# Substitutions in a minibinder against a bacterial DUF1320 protein

The starting design is a 65-residue, three-helix minibinder that lays its first helix against a bacterial DUF1320 domain-containing protein. Every structure here is predicted, and every outcome is inferred from those predictions rather than measured.

Target: MAYSTISDILVQLDEQTLIQLTDDAGLGAVNQSVVSAAIEDADSEIDSYCGSRYDVPLSTATGMIGKISVDIALHNLWSRRSQGPPDSVEKRYANAVRFLRDVSAGKVTLGANAPTEPESSGPRSTTDKADRIFTQDTLRDF

Starting binder: SYYSYEYMMNALLFAYKLYTNYPELLTEEERSFLKRIILDGDLEYDDYVELKKIVIKIKKKREAQ

The predicted pose of the binder on its target:
């Protein structure tokens, strides 16, 4: 099961550019098989990092895994051309790989996809949490 | 940067979700801002401040519905 879709890619990349990156035969349309292969390769890379700590393929894709699948797939699509990926696509790919390395190393958890071990059960001050709103808990509400 | 890498990645995901799930509650300026940080794959301190304002605004709008 794929972690992302062509619709997810089209949020970030206009259709004409996606045609240019995929339409080797000159048919004037997105080559769906090329897009699917780029996503499949991205998801295999995600699984190769996550598989040391999680059952793969991941049974519940989080929003973060879907985003990382798109970032890697975009990098794969742009790499099909001699100019290669733009700097922003390279940066997002590097971010994605760094995140996946942190998952593999246990520095970051995937939440509901992992067997849960309590990190700590002790009470802590939450003042810093109130000022920092970009957390996985807050993301669940969106 | 001022914030951890994981926090930055969560912020970028927030920007993506706002852009895709709530376009009708965003101004054109807010949509352009969100798309820019999504495509850049990075935020500066002032971007986090602006993103936080948008999140709070959208939460209030959802609660009013």

Binder helix 1 reaches target Val11, Met64, Lys67 and Phe99. Together with helix 3, it also holds the target segment from Arg132 to Phe142. Helix 2 and the following loop meet target Lys91, Arg92 and Asn95. Each mutant is compared with the working design, the best binder so far.

## 1. Leu39Gly and Asp40Glu

With Leu39Gly and Asp40Glu, the mutant ranks higher and becomes the working design. At the end of helix 2, glycine gives up leucine's packing against target Gln12, and the backbone hydrogen bond to target Arg92 passes to binder Ile38. Either acid at position 40 only grazes the target. This comparison cannot separate the two substitutions.

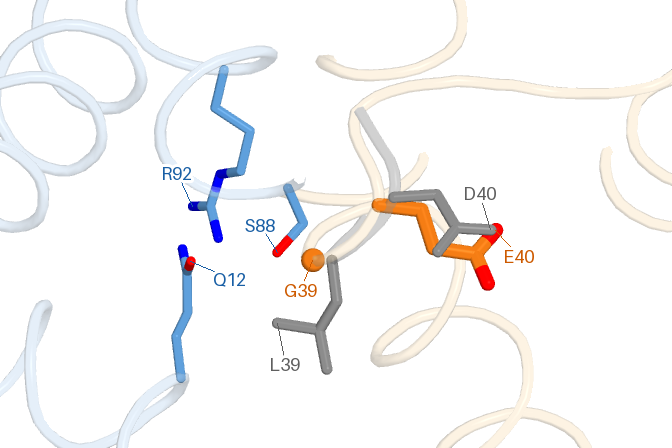
Leu39Gly and Asp40Glu, with old side chains in gray, new ones in orange, and target Gln12, Ser88 and Arg92 in blue. Each close-up shows one of several predicted models, with close polar atoms joined by dashes; a bond that most other predictions lack is treated as absent in the text.

## 2. Thr20Lys

Thr20Lys is predicted to be beneficial and is kept. In helix 1, threonine only brushes target Val11, whereas lysine rests against it and forms a salt bridge with target Asp8. A long side chain bringing positive charge to that acid probably explains the gain.

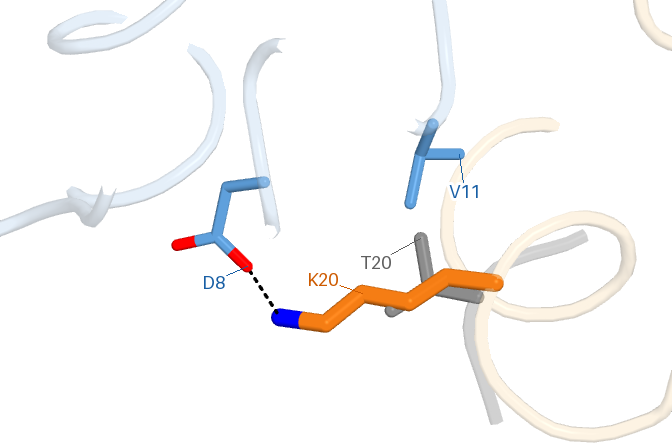
Thr20Lys beside target Asp8 and Val11.

## 3. Phe14Leu

The calculation disfavors Phe14Leu, so phenylalanine stays. Leucine at this helix 1 position still meets target Phe134, Leu139 and Phe142 but misses Thr138, suggesting a poorer fit to this largely nonpolar patch. Binder Ile38 also loses its hydrogen bond to target Arg92.

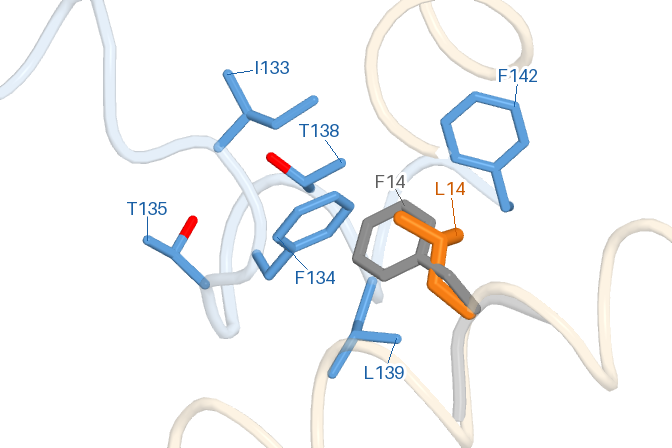
Phe14Leu among target Phe134, Thr138, Leu139 and Phe142.

## 4. Glu40Asp

Glu40Asp, which restores the original residue, ranks higher and is carried forward. Both acids only skim target Ser88 and Lys91, so their contacts do not explain the preference. The result does suggest that Gly39 was the useful half of the first mutant.

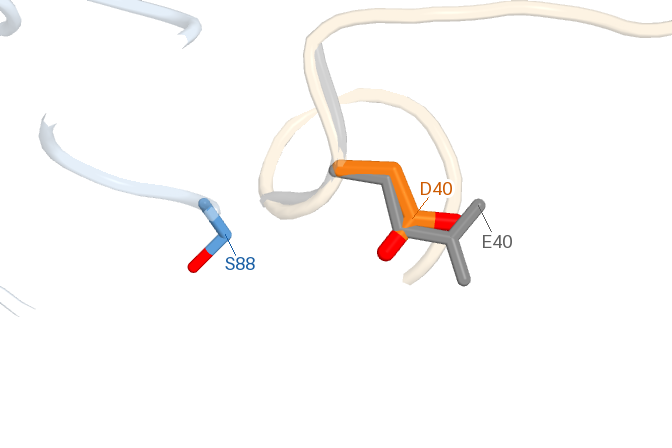
Glu40Asp near target Ser88.

## 5. Tyr48His and Leu51Tyr

Together, Tyr48His and Leu51Tyr rank far lower and are dropped. Both original helix 3 residues lean on target Phe134. Tyr51 keeps that contact, but His48 nearly loses it, and binder Tyr5 loses hydrogen bonds to the target backbone. A smaller, more polar histidine may cover Phe134 poorly, or the bulkier tyrosine may crowd it.

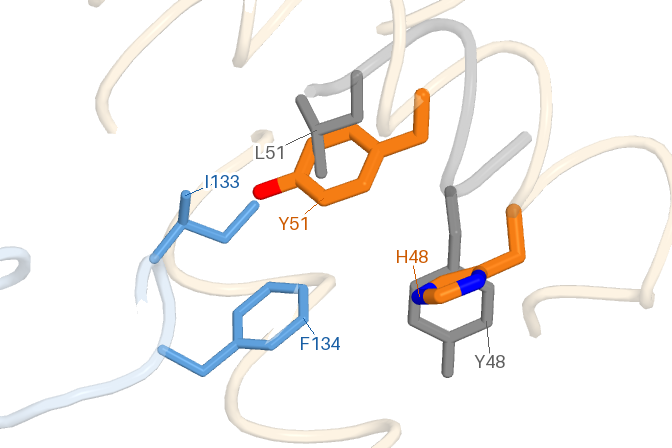
Tyr48His and Leu51Tyr with target Ile133 and Phe134.

## 6. Tyr16Trp

Tyr16Trp is predicted to be neutral, and tyrosine remains. The larger ring on helix 1 stays against target Lys67 while exchanging Gln12 for Asp8 and Gly66, apparently an even trade.

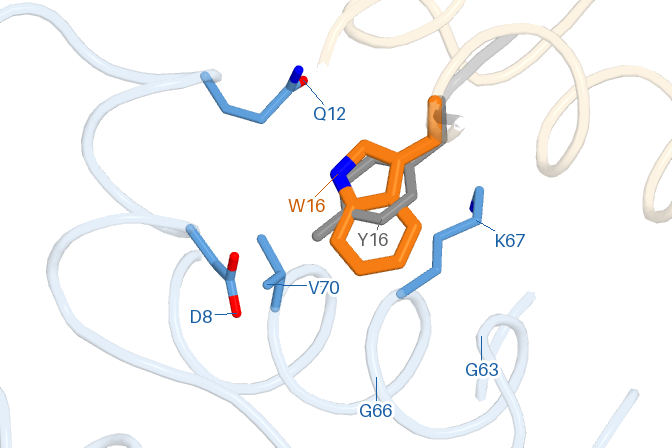
Tyr16Trp with target Asp8, Gln12, Gly66 and Lys67.

## 7. Phe14Ile

Phe14Ile is favored by the calculation and joins the working design. Isoleucine preserves the contacts with target Phe134, Thr138, Leu139 and Phe142, so reaching them does not require a ring. Nearby, binder Asn10, Leu13 and Tyr16 gain packing against target Thr135, Phe99 and Gly66, respectively, though some other contacts lapse. The compact side chain, branched close to the backbone, may let helix 1 settle more comfortably.

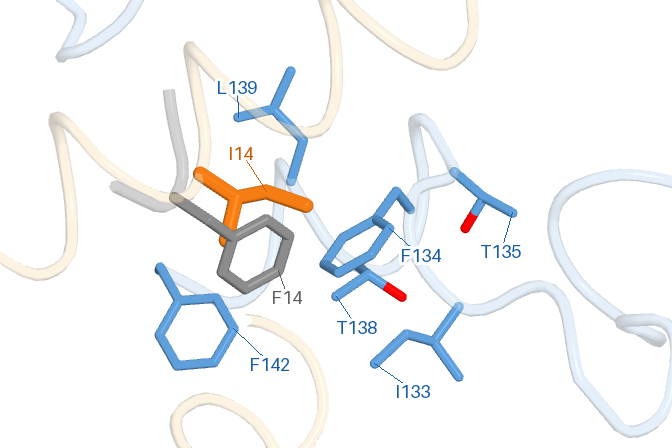
Phe14Ile among target Phe134, Thr138, Leu139 and Phe142.

## 8. Leu13Phe and Ile14Leu

Combining Leu13Phe with Ile14Leu leaves the ranking about the same, and neither is kept. On helix 1, Phe13 adds target Ile68 to leucine's contacts, while Leu14 loses target Thr138. Binder Asn10 gains a hydrogen bond to target Gln136.

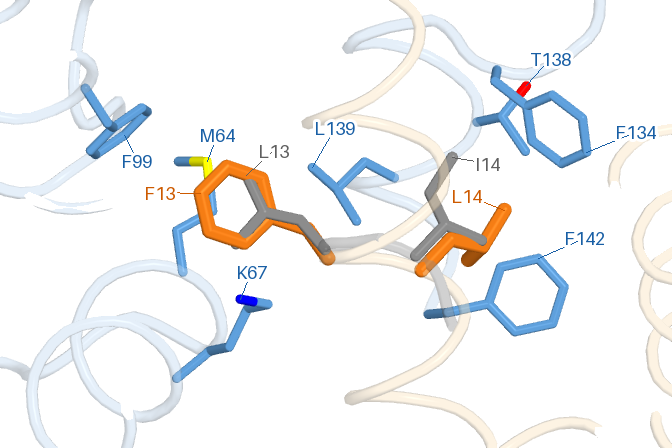
Leu13Phe and Ile14Leu with target Met64, Phe99, Phe134 and Thr138.

## 9. Leu13Phe and Val49Asp

Leu13Phe with Val49Asp is predicted to be neutral, so the working design stands. Phe13 again reaches target Ile68. Position 49 in helix 3 has no persistent target contact as either residue, which may be why a charge is tolerated.

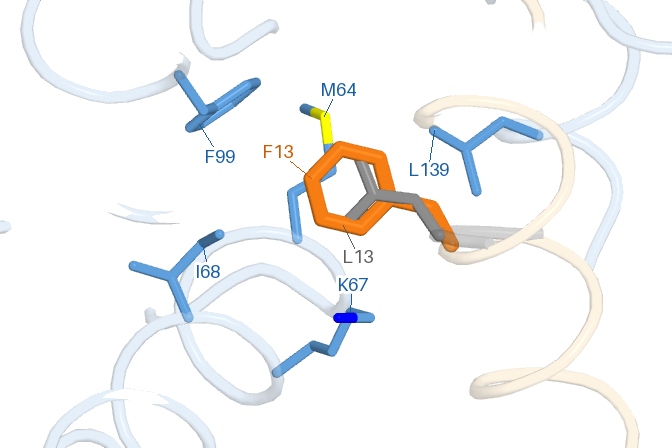
Leu13Phe beside target Met64, Lys67, Ile68 and Phe99.

## 10. Leu13Phe

Alone, Leu13Phe ranks about level with the working design and is not adopted. The ring gains target Ile68, but binder Met9 loses target Phe99 and binder Ile14 loses target Phe142. The extra bulk seems to redistribute packing without improving it.

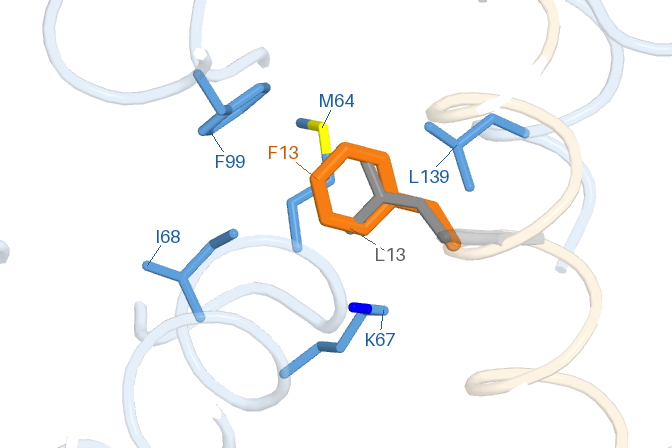
Leu13Phe with target Ile68, Phe99 and Leu139.

## 11. Ile14Leu and Lys17Ala

The calculation is indifferent to Ile14Leu with Lys17Ala, and the pair is set aside. Leu14 again misses target Thr138. One helical turn along, alanine keeps target Phe142 but gives up lysine's packing against Gly63 and Leu139 and its hydrogen bond to the Leu139 backbone. The contacts do not explain why these losses are tolerated.

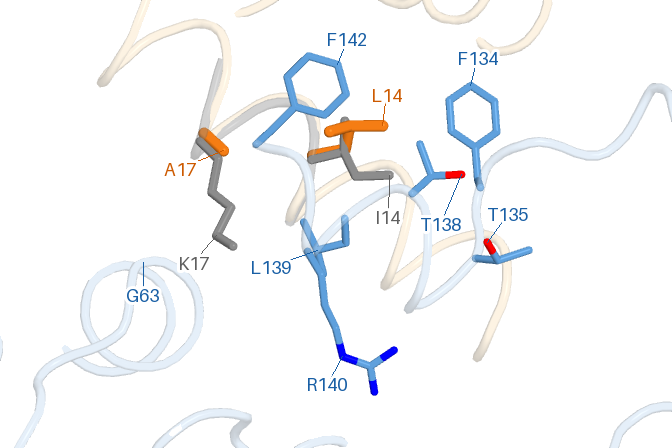
Ile14Leu and Lys17Ala with target Gly63, Thr138, Leu139 and Phe142.

## 12. Tyr7Phe and Ile58Leu

The mutant carrying Tyr7Phe and Ile58Leu ranks lower and is discarded. Without its hydroxyl, residue 7 in helix 1 loses a hydrogen bond to the backbone of target Ile133, along with packing against Arg132. Residue 58 in helix 3 meets target Phe142 either way. The missing hydroxyl is a plausible cause, but neither substitution is tested alone.

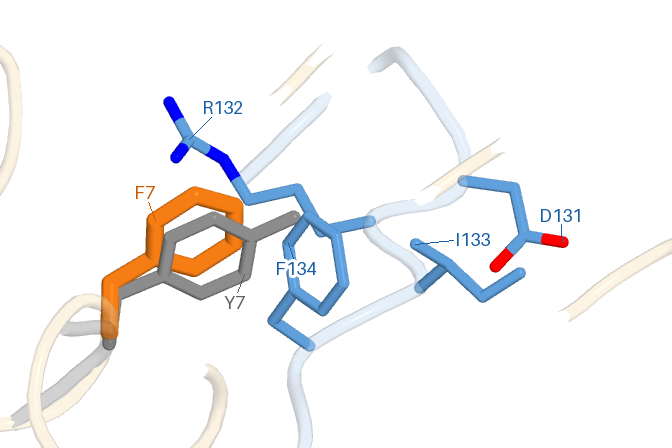
Tyr7Phe beside target Arg132, Ile133 and Phe134.

## 13. Ile14Leu

By itself, Ile14Leu is predicted to be strongly deleterious, so isoleucine stays. Leucine misses target Thr138, and the packing that binder Asn10, Leu13 and Tyr16 gained with isoleucine disappears. Thr138 cannot be the whole explanation, because mutants 8 and 11 also lose it and rank about level. Leucine's cost appears to depend on its neighbors.

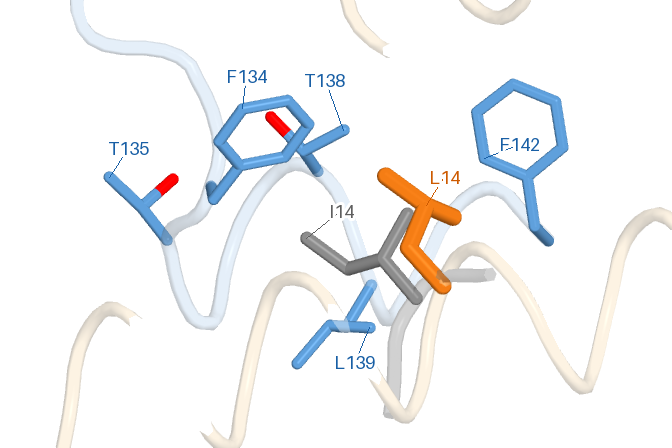
Ile14Leu among target Phe134, Thr138, Leu139 and Phe142.

## 14. Asn10Arg

Asn10Arg ranks far lower and is rejected. Arginine keeps asparagine's hydrogen bond to the backbone of target Phe134 and its packing against Phe134 and Thr135, so its own contacts do not explain the drop. Its bulk may unsettle helix 1, where Leu13 loses target Phe99 and Tyr16 loses target Gly66 and Lys67.

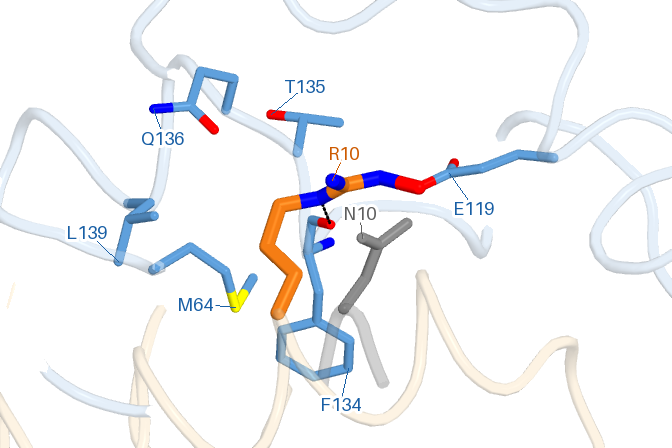
Asn10Arg with target Met64, Phe134, Thr135 and Gln136.

## 15. Tyr19Leu

Tyr19Leu is disfavored by the calculation and is left out. Both side chains rest on target Val11, but elsewhere in helix 1, Asn10, Leu13 and Ile14 lose target Thr135, Phe99 and Phe142, respectively, as other contacts form. Tyrosine may help position the helix.

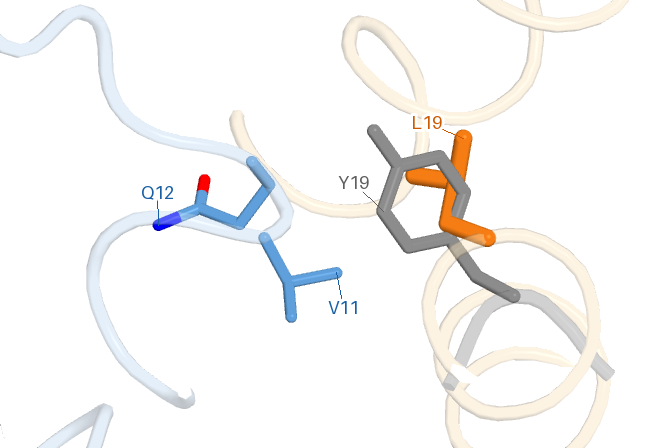
Tyr19Leu beside target Val11 and Gln12.

## 16. Arg62Asp

Arg62Asp is predicted to be deleterious, and arginine is retained. From helix 3, arginine donates a hydrogen bond to the backbone of target Asp141 and lies against Phe142. With aspartate, the binder shifts: residue 62 meets target Phe134 instead, and binder Tyr7 leaves target Arg132, Ile133 and Phe134 for Phe142. A short acid cannot donate that bond and may be repelled by Asp141.

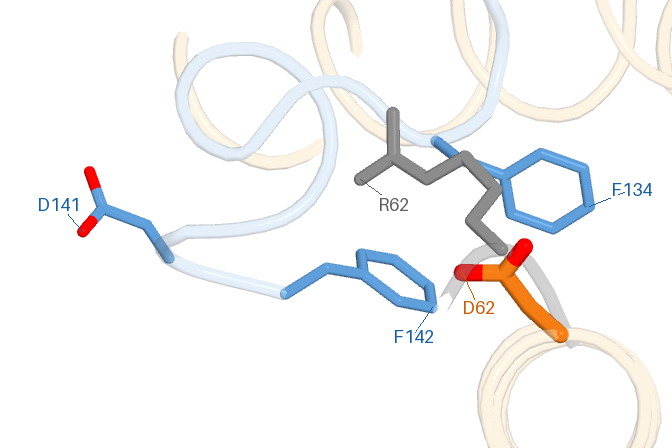
Arg62Asp with target Phe134, Asp141 and Phe142.

## The final design

The best design, mutant 7, carries Phe14Ile, Thr20Lys and Leu39Gly. It ranks far higher than the start, and its interface is predicted with confidence.

Final binder: SYYSYEYMMNALLIAYKLYKNYPELLTEEERSFLKRIIGDGDLEYDDYVELKKIVIKIKKKREAQ

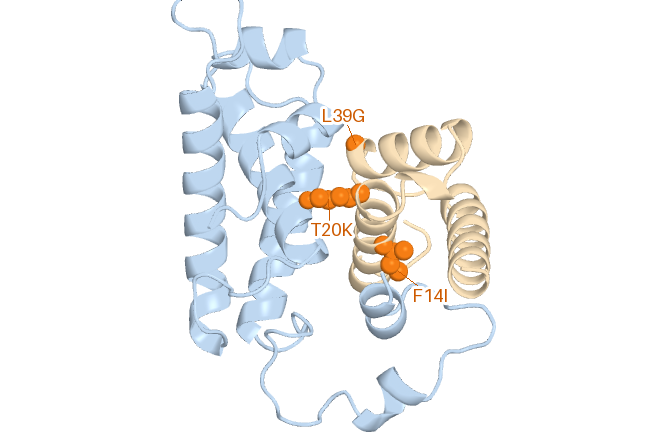
The final complex, with the target in pale blue, the binder in pale orange, and side chains that differ from the start as orange spheres.

## What this target wants from a binder

The predictions favor a nonpolar cradle for target Phe134 and Phe142, built from binder Ile14 and Leu18 in helix 1 and Tyr48, Leu51, Val55 and Ile58 in helix 3. Shape matters at position 14, where isoleucine ranks above phenylalanine and leucine. Position 13 accepts leucine or phenylalanine, and position 16 tyrosine or tryptophan.

Around that core, the favored design offers hydrogen bonds to the target backbone from Tyr7, Asn10 and Arg62. The calculation also prefers lysine at position 20, facing target Asp8, tyrosine at 19, aspartate over glutamate at 40, and probably glycine at 39.

The predictions argue most strongly against arginine at position 10, a lone change from isoleucine to leucine at 14, and Tyr48His with Leu51Tyr. They also disfavor leucine at 19, aspartate at 62, and Tyr7Phe with Ile58Leu.